A phenylalanine on a loop of the target, flanked in sequence by two aspartates, marked the site where the starting nanobody sat. The target was a nucleotidyltransferase from unclassified Actinomycetota.

Target sequence: MPDAQATELLRRASDAPQNSIRRKLLTAAAFASAGLEGAVLVSGAAVELHTGSYRPTDIDLVGHRKPDQARSLRELGFKKDGRRWLFSFDDEERLAIEVPGDSLGDFDTERPQVIDLAPGELAVISLNDLIMDRLLQATGEEPVAFDEAVRLGVAAYERIDWKKLEERAEHAVDDKSFAGKVLPDVLSRVRREAIRLLRG

Starting nanobody: QVQLVEYGGGSVQAGGYLRLSCVASGSTFRINVMGWYRQAPGKERELVASITRRGRTNYADSVKGRFTISRDNAKNTVYLQMNSLKPEDTAVYYCAAGRFSLRRPEYWGQGTQVTVSS

The predicted pose of the binder on its target:
Amino acid sequence: MPDAQATELLRRASDAPQNSIRRKLLTAAAFASAGLEGAVLVSGAAVELHTGSYRPTDIDLVGHRKPDQARSLRELGFKKDGRRWLFSFDDEERLAIEVPGDSLGDFDTERPQVIDLAPGELAVISLNDLIMDRLLQATGEEPVAFDEAVRLGVAAYERIDWKKLEERAEHAVDDKSFAGKVLPDVLSRVRREAIRLLRG
Amino acid sequence: QVQLVEYGGGSVQAGGYLRLSCVASGSTFRINVMGWYRQAPGKERELVASITRRGRTNYADSVKGRFTISRDNAKNTVYLQMNSLKPEDTAVYYCAAGRFSLRRPEYWGQGTQVTVSS
């Protein structure tokens, strides 16, 4: 029997505008309801939510796989495509969901924020943990991750705990890894660019 | 473009010990979690132990108290100390790595054989 909450969420997702964060959130919540325990939205879709700016990105969720996940998701209309699950809407938009892990790992320093979708809820990685993830990716000169961190800095400058990020970056230097050694510089550059864009 | 290379496999008698290591190279900034899977003949590959960049560990119940995972972030290396080895620990051991957890690792090593004889 299809998950009743997930069915309702997908019905509302079908009514939501094409290429909207609302459709992504409803689809993510449906996937989570049927397929995951402790689901948290991460990565690009979480950046889109915190910035209010649409991005053509996959949906990434972390969470523990429920028993019979594959059957439950297929009953709802999700189709497996390698490491991703796809959902196709009547207006021909397709959304992809990926589950890159079963937990937030080291990005759990703050409780996830919960959004109410009525019905159901969706947990989202905290702003401060999200920007730290983006900063670590940006240590490898990933233009997308750097841009996303700057966009978070512009959209949410006053909500970001810059002192906490600086302390985490300084502790990362102590592990002597390449990423740890360059992280303070990456953070400084992101903050500087965000300030520049806010003033300019 | 992450490469994982395992070292330290071999044969040992029951009750013995081995230490595995795995060195990551390439775009290692993509790695926050490292760990070990194993696959015994005719069985599914299973997660043995994982460790995050900050040192948080997780172990399969079958190895708790006998195996210890550790990591050296400066060398991008993860270690598995295997004590009190049993014949059922016989498997190919694979290094694995990912961004959040090792439920579906993004990167795999080629594996190293561990054989525990009675």

Each chain was numbered sequentially, with no antibody numbering scheme. All structures and all effects on binding came from a computational prediction, and none was measured.

## Variant 1: R56->I

Binder R56, in CDR2, formed a salt bridge with target D108 and a hydrogen bond to the backbone of target G105. Judged against the starting design, the variant's predicted hold on the target was looser. Isoleucine only grazed target D106, and its hydrocarbon side chain could replace neither polar contact, which probably explained the loss. R56 was kept.

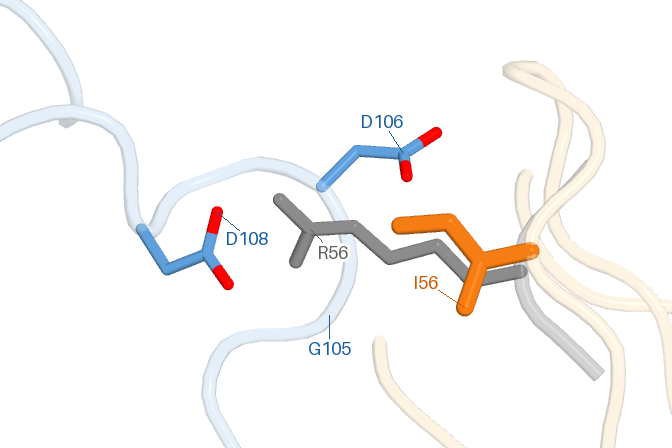
R56->I, with the old side chain in gray, the new one in orange, and target G105, D106 and D108 in blue. Here and below, any dashes link polar atoms that lie close in one sampled model; the text counts only contacts that most of the models share.

## Variant 2: S101->K

Binder S101, in CDR3, lay against target G101 and hydrogen-bonded to both the backbone and side chain of target D102. Lysine was modeled here, and it appeared to impair binding. The variant could not be placed reliably, so its contacts offered no explanation, though lysine may have been too long for such a close approach. S101 stayed.

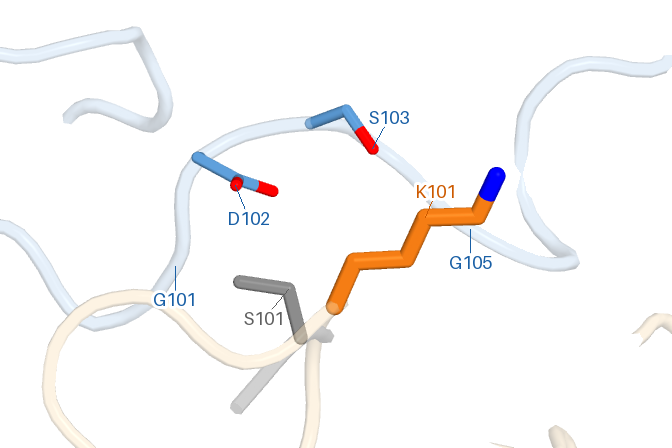
S101->K beside target G101, D102, S103 and G105.

## Variant 3: R103->F

Binder R103, in CDR3, rested on target D102 and lay near the positive charge of target R65. What the substitution did to predicted binding, relative to the starting design, was improve it. Phenylalanine lay against target V99, G101 and D102, while binder E106 came near the like-charged target E98. Relief of the repulsion with R65 was a likely reason for the gain, perhaps helped by the added packing. This variant became the best design so far.

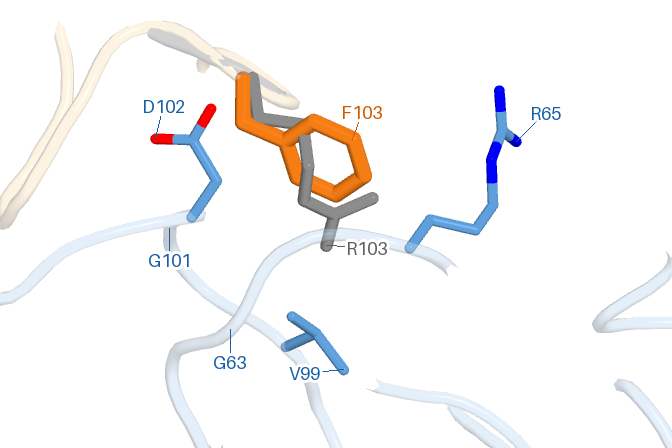
R103->F among target G63, R65, V99, G101 and D102.

## Variant 4: F103->S

The newly placed binder F103 touched target V99, G101 and D102. With serine introduced, the computed affinity rose. Serine gave up V99 and G101 but stayed against D102 and hydrogen-bonded to its backbone. The ring's packing thus seemed dispensable: both replacements removed the original charge near target R65, and serine also offered a polar partner to the loop. Binder S103 was carried forward.

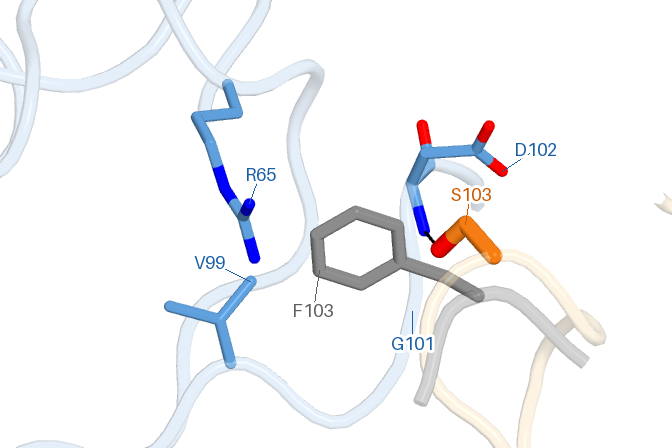
F103->S with target R65, V99, G101 and D102.

## Variant 5: E106->D

Binder E106, in CDR3, sat near another negative charge, target E98. Per the model, binding after the substitution moved neither clearly up nor down from the best design so far. The shorter aspartate formed a salt bridge with target R83 but remained near E98, and binder R99 lost its contact with target P100. The gain and loss may have canceled. E106 was retained.

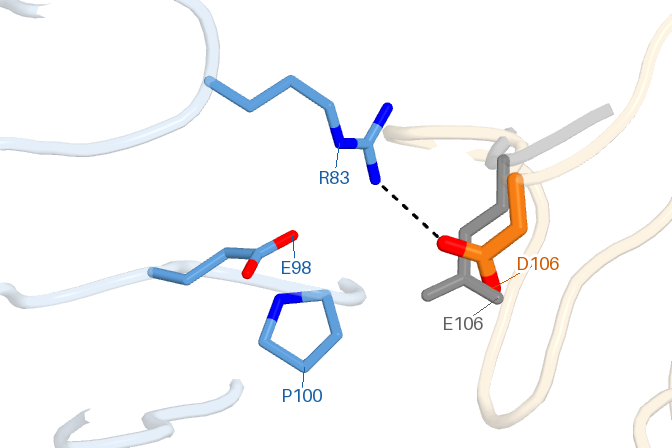
E106->D near target R83, E98 and P100.

## Variant 6: F100->V

Binder F100, in CDR3, nestled among the hydrophobic target residues V42, V62, P100, L104 and F107. Against the best design so far, the variant's modeled grip was far looser. No dependable binding arrangement emerged. Valine is also hydrophobic, but it was probably too small to span the surface that the ring had covered. F100 stayed.

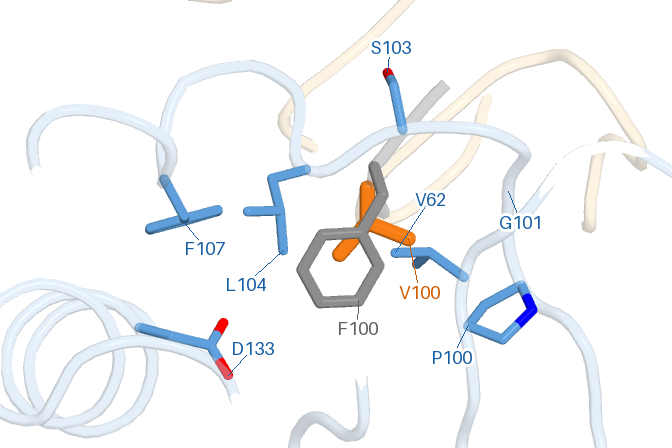
F100->V laid onto the earlier design's pose, with target residues including V62, P100, L104 and F107.

## Variant 7: R56->Y

Binder R56 still linked CDR2 to target D108 and the G105 backbone. When tyrosine was modeled there, it appeared to weaken binding. The ring found no lasting partner on the target, although binder R104 gained a contact with target R65. Bulk and a hydroxyl seemed no substitute for a positive charge that could reach D108, and the variant was dropped.

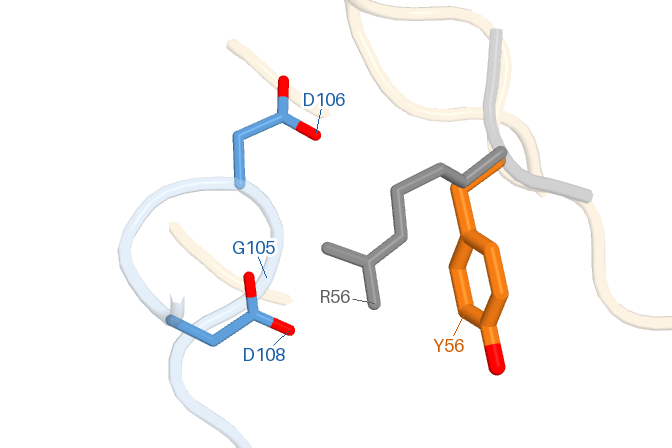
R56->Y beside target G105, D106 and D108.

## Variant 8: F29->Y

Binder F29, in CDR1, lay across target Q137, G140 and E142. What the substitution did to predicted binding was essentially nothing. Tyrosine preserved that packing and added a hydrogen bond to E142, while binder R99 came away from target P100. A new hydrogen bond often gains little when it displaces bonds to water, which may have applied here. F29 was kept.

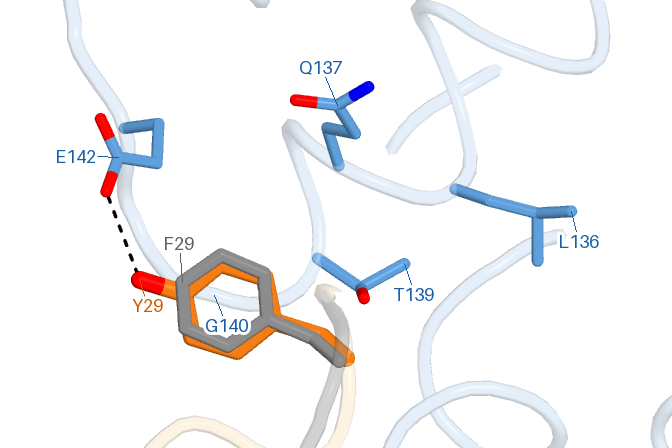
F29->Y with target L136, Q137, T139, G140 and E142.

## Variant 9: P105->T

Binder P105, in CDR3, hydrogen-bonded through its backbone to target R83. With threonine in its place, the computed affinity fell. That bond survived, but neighboring binder R104 lost its own backbone bond to R83 and settled against target V99 and P100. Proline restricts the backbone, so its removal may have let CDR3 slip from a favorable shape. P105 stayed.

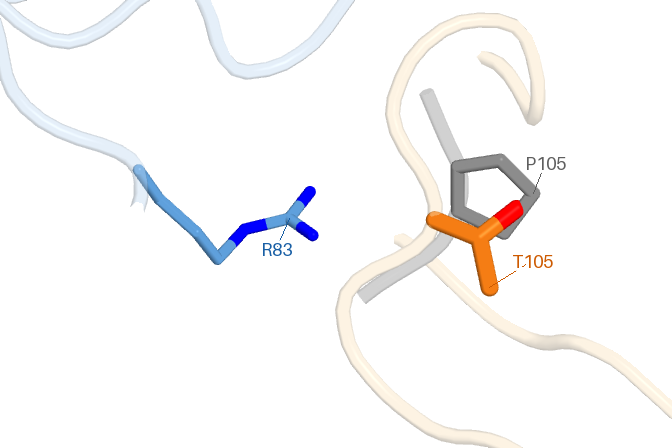
P105->T next to target R83.

## Variant 10: N32->F

Binder N32, in CDR1, rested against target F107. In the model, binding after this substitution moved sharply downward. The new ring made no stable contact with the target, and binder F29 lost its packing against target Q137, G140 and E142. The larger side chain probably did not fit and displaced CDR1, despite the aromatic partner nearby. N32 was retained.

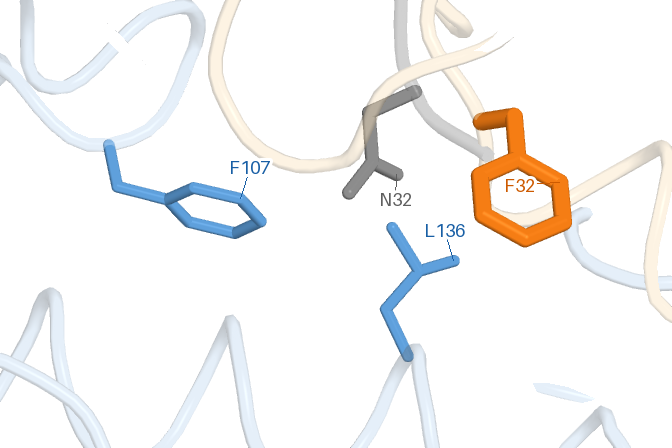
N32->F with target F107 and L136.

## Variant 11: P105->A

Binder P105 again began with its backbone bond to target R83. Compared with the best design so far, the alanine variant's predicted hold was looser. Alanine only brushed R83, and binder R99 left target P100 and gained a salt bridge with target D133. Threonine had kept the backbone bond and also fared worse, so the common cause was more likely the loss of proline's rigidity. The substitution was discarded.

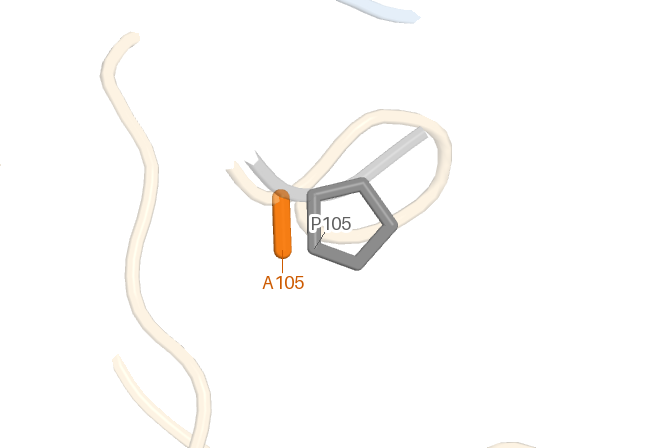
P105->A, with no target residue close enough to be drawn.

## Variant 12: S101->H

In the best design so far, binder S101 hydrogen-bonded to the backbone and side chain of target D102. Histidine was modeled in its place and appeared to impair binding severely. It lay against D102 and bonded to the side chain, but the backbone bond was gone. The ring was presumably too bulky to sit where the serine hydroxyl had. S101 stayed.

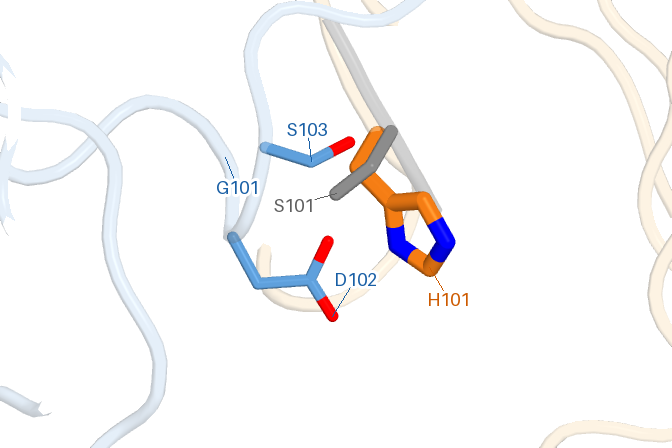
S101->H beside target G101, D102 and S103.

## Variant 13: R56->I

Isoleucine again replaced binder R56, the partner of target G105 and D108, this time with binder S103 present. Its effect on predicted binding was to reduce it. As before, isoleucine made only glancing contact with target D106, suggesting that the change in CDR3 had not made the arginine's polar contacts redundant. R56 was kept.

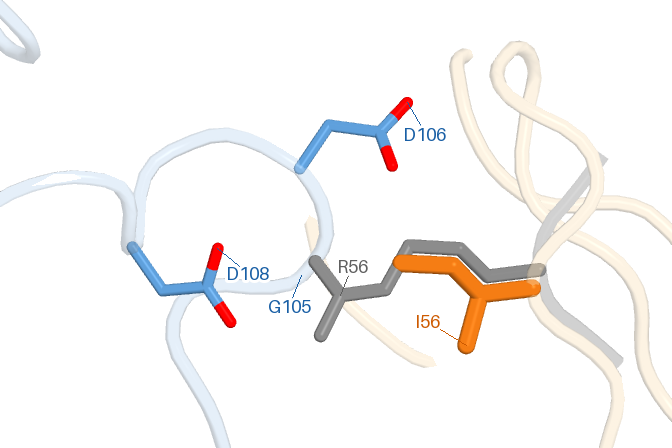
R56->I near target G105, D106 and D108.

## Variant 14: R56->G

This substitution removed the binder side chain that reached target G105 and D108. With glycine introduced, the expected affinity dropped. The position no longer made any persistent contact with the target. Isoleucine, tyrosine and glycine differ widely in size, so their shared outcome pointed to the missing arginine contacts more than to crowding. The variant was set aside.

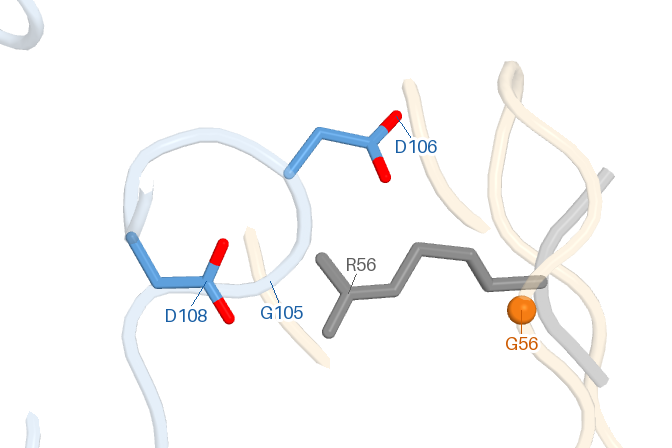
R56->G with target G105, D106 and D108.

## Variant 15: S101->R

Arginine replaced binder S101 and its hydrogen bonds to target D102. Per the model, binding moved steeply downward from the best design so far. The prediction gave no trustworthy placement from which to read contacts. Together with lysine and histidine, this suggested that small size mattered more here than a charge complementary to D102. S101 was retained.

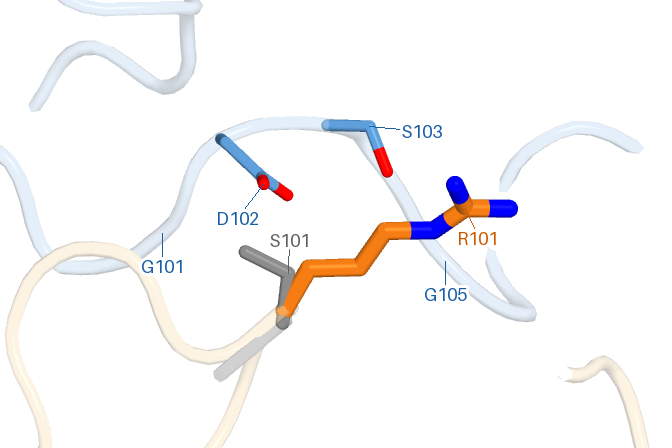
S101->R beside target G101, D102, S103 and G105.

## The resulting design

The best design overall differed from the start only by R103->S, reached by way of phenylalanine. It was predicted to bind far better than the starting nanobody, with moderate confidence in the modeled interface.

Final nanobody: QVQLVEYGGGSVQAGGYLRLSCVASGSTFRINVMGWYRQAPGKERELVASITRRGRTNYADSVKGRFTISRDNAKNTVYLQMNSLKPEDTAVYYCAAGRFSLSRPEYWGQGTQVTVSS

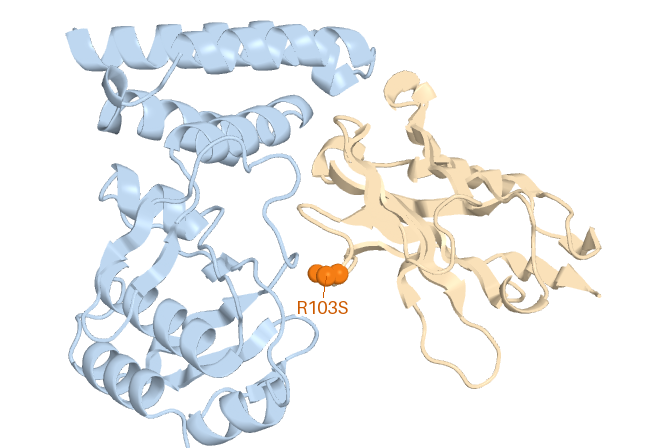
The whole final complex, with the target in pale blue, the binder in pale orange and the side chain from R103->S as orange spheres.

## What the predictions favored

The predictions favored a binder that gripped the target loop from V99 to D108 with both hydrophobic and polar contacts. In CDR3, that meant a large hydrophobic ring at binder 100 against target V42, V62, P100, L104 and F107, and small hydrogen-bonding serines at binder 101 and 103 against target D102. Proline was preferred at binder 105, probably to hold the loop's shape. In CDR2, arginine at binder 56 reached target G105 and D108, while binder T52, R53 and R54 bonded to target D106 but were never varied. In CDR1, the compact asparagine at binder 32 suited target F107, and phenylalanine and tyrosine served about equally at binder 29.

The predictions disfavored long or bulky side chains at binder 101, a large ring at 32, shrinking the ring at 100 to valine, and giving up R56 or P105. They also disfavored arginine at binder 103, near target R65. Although the target loop was acidic, positive charge was not favored throughout: it appeared useful where it could reach a carboxylate without crowding or a like charge nearby.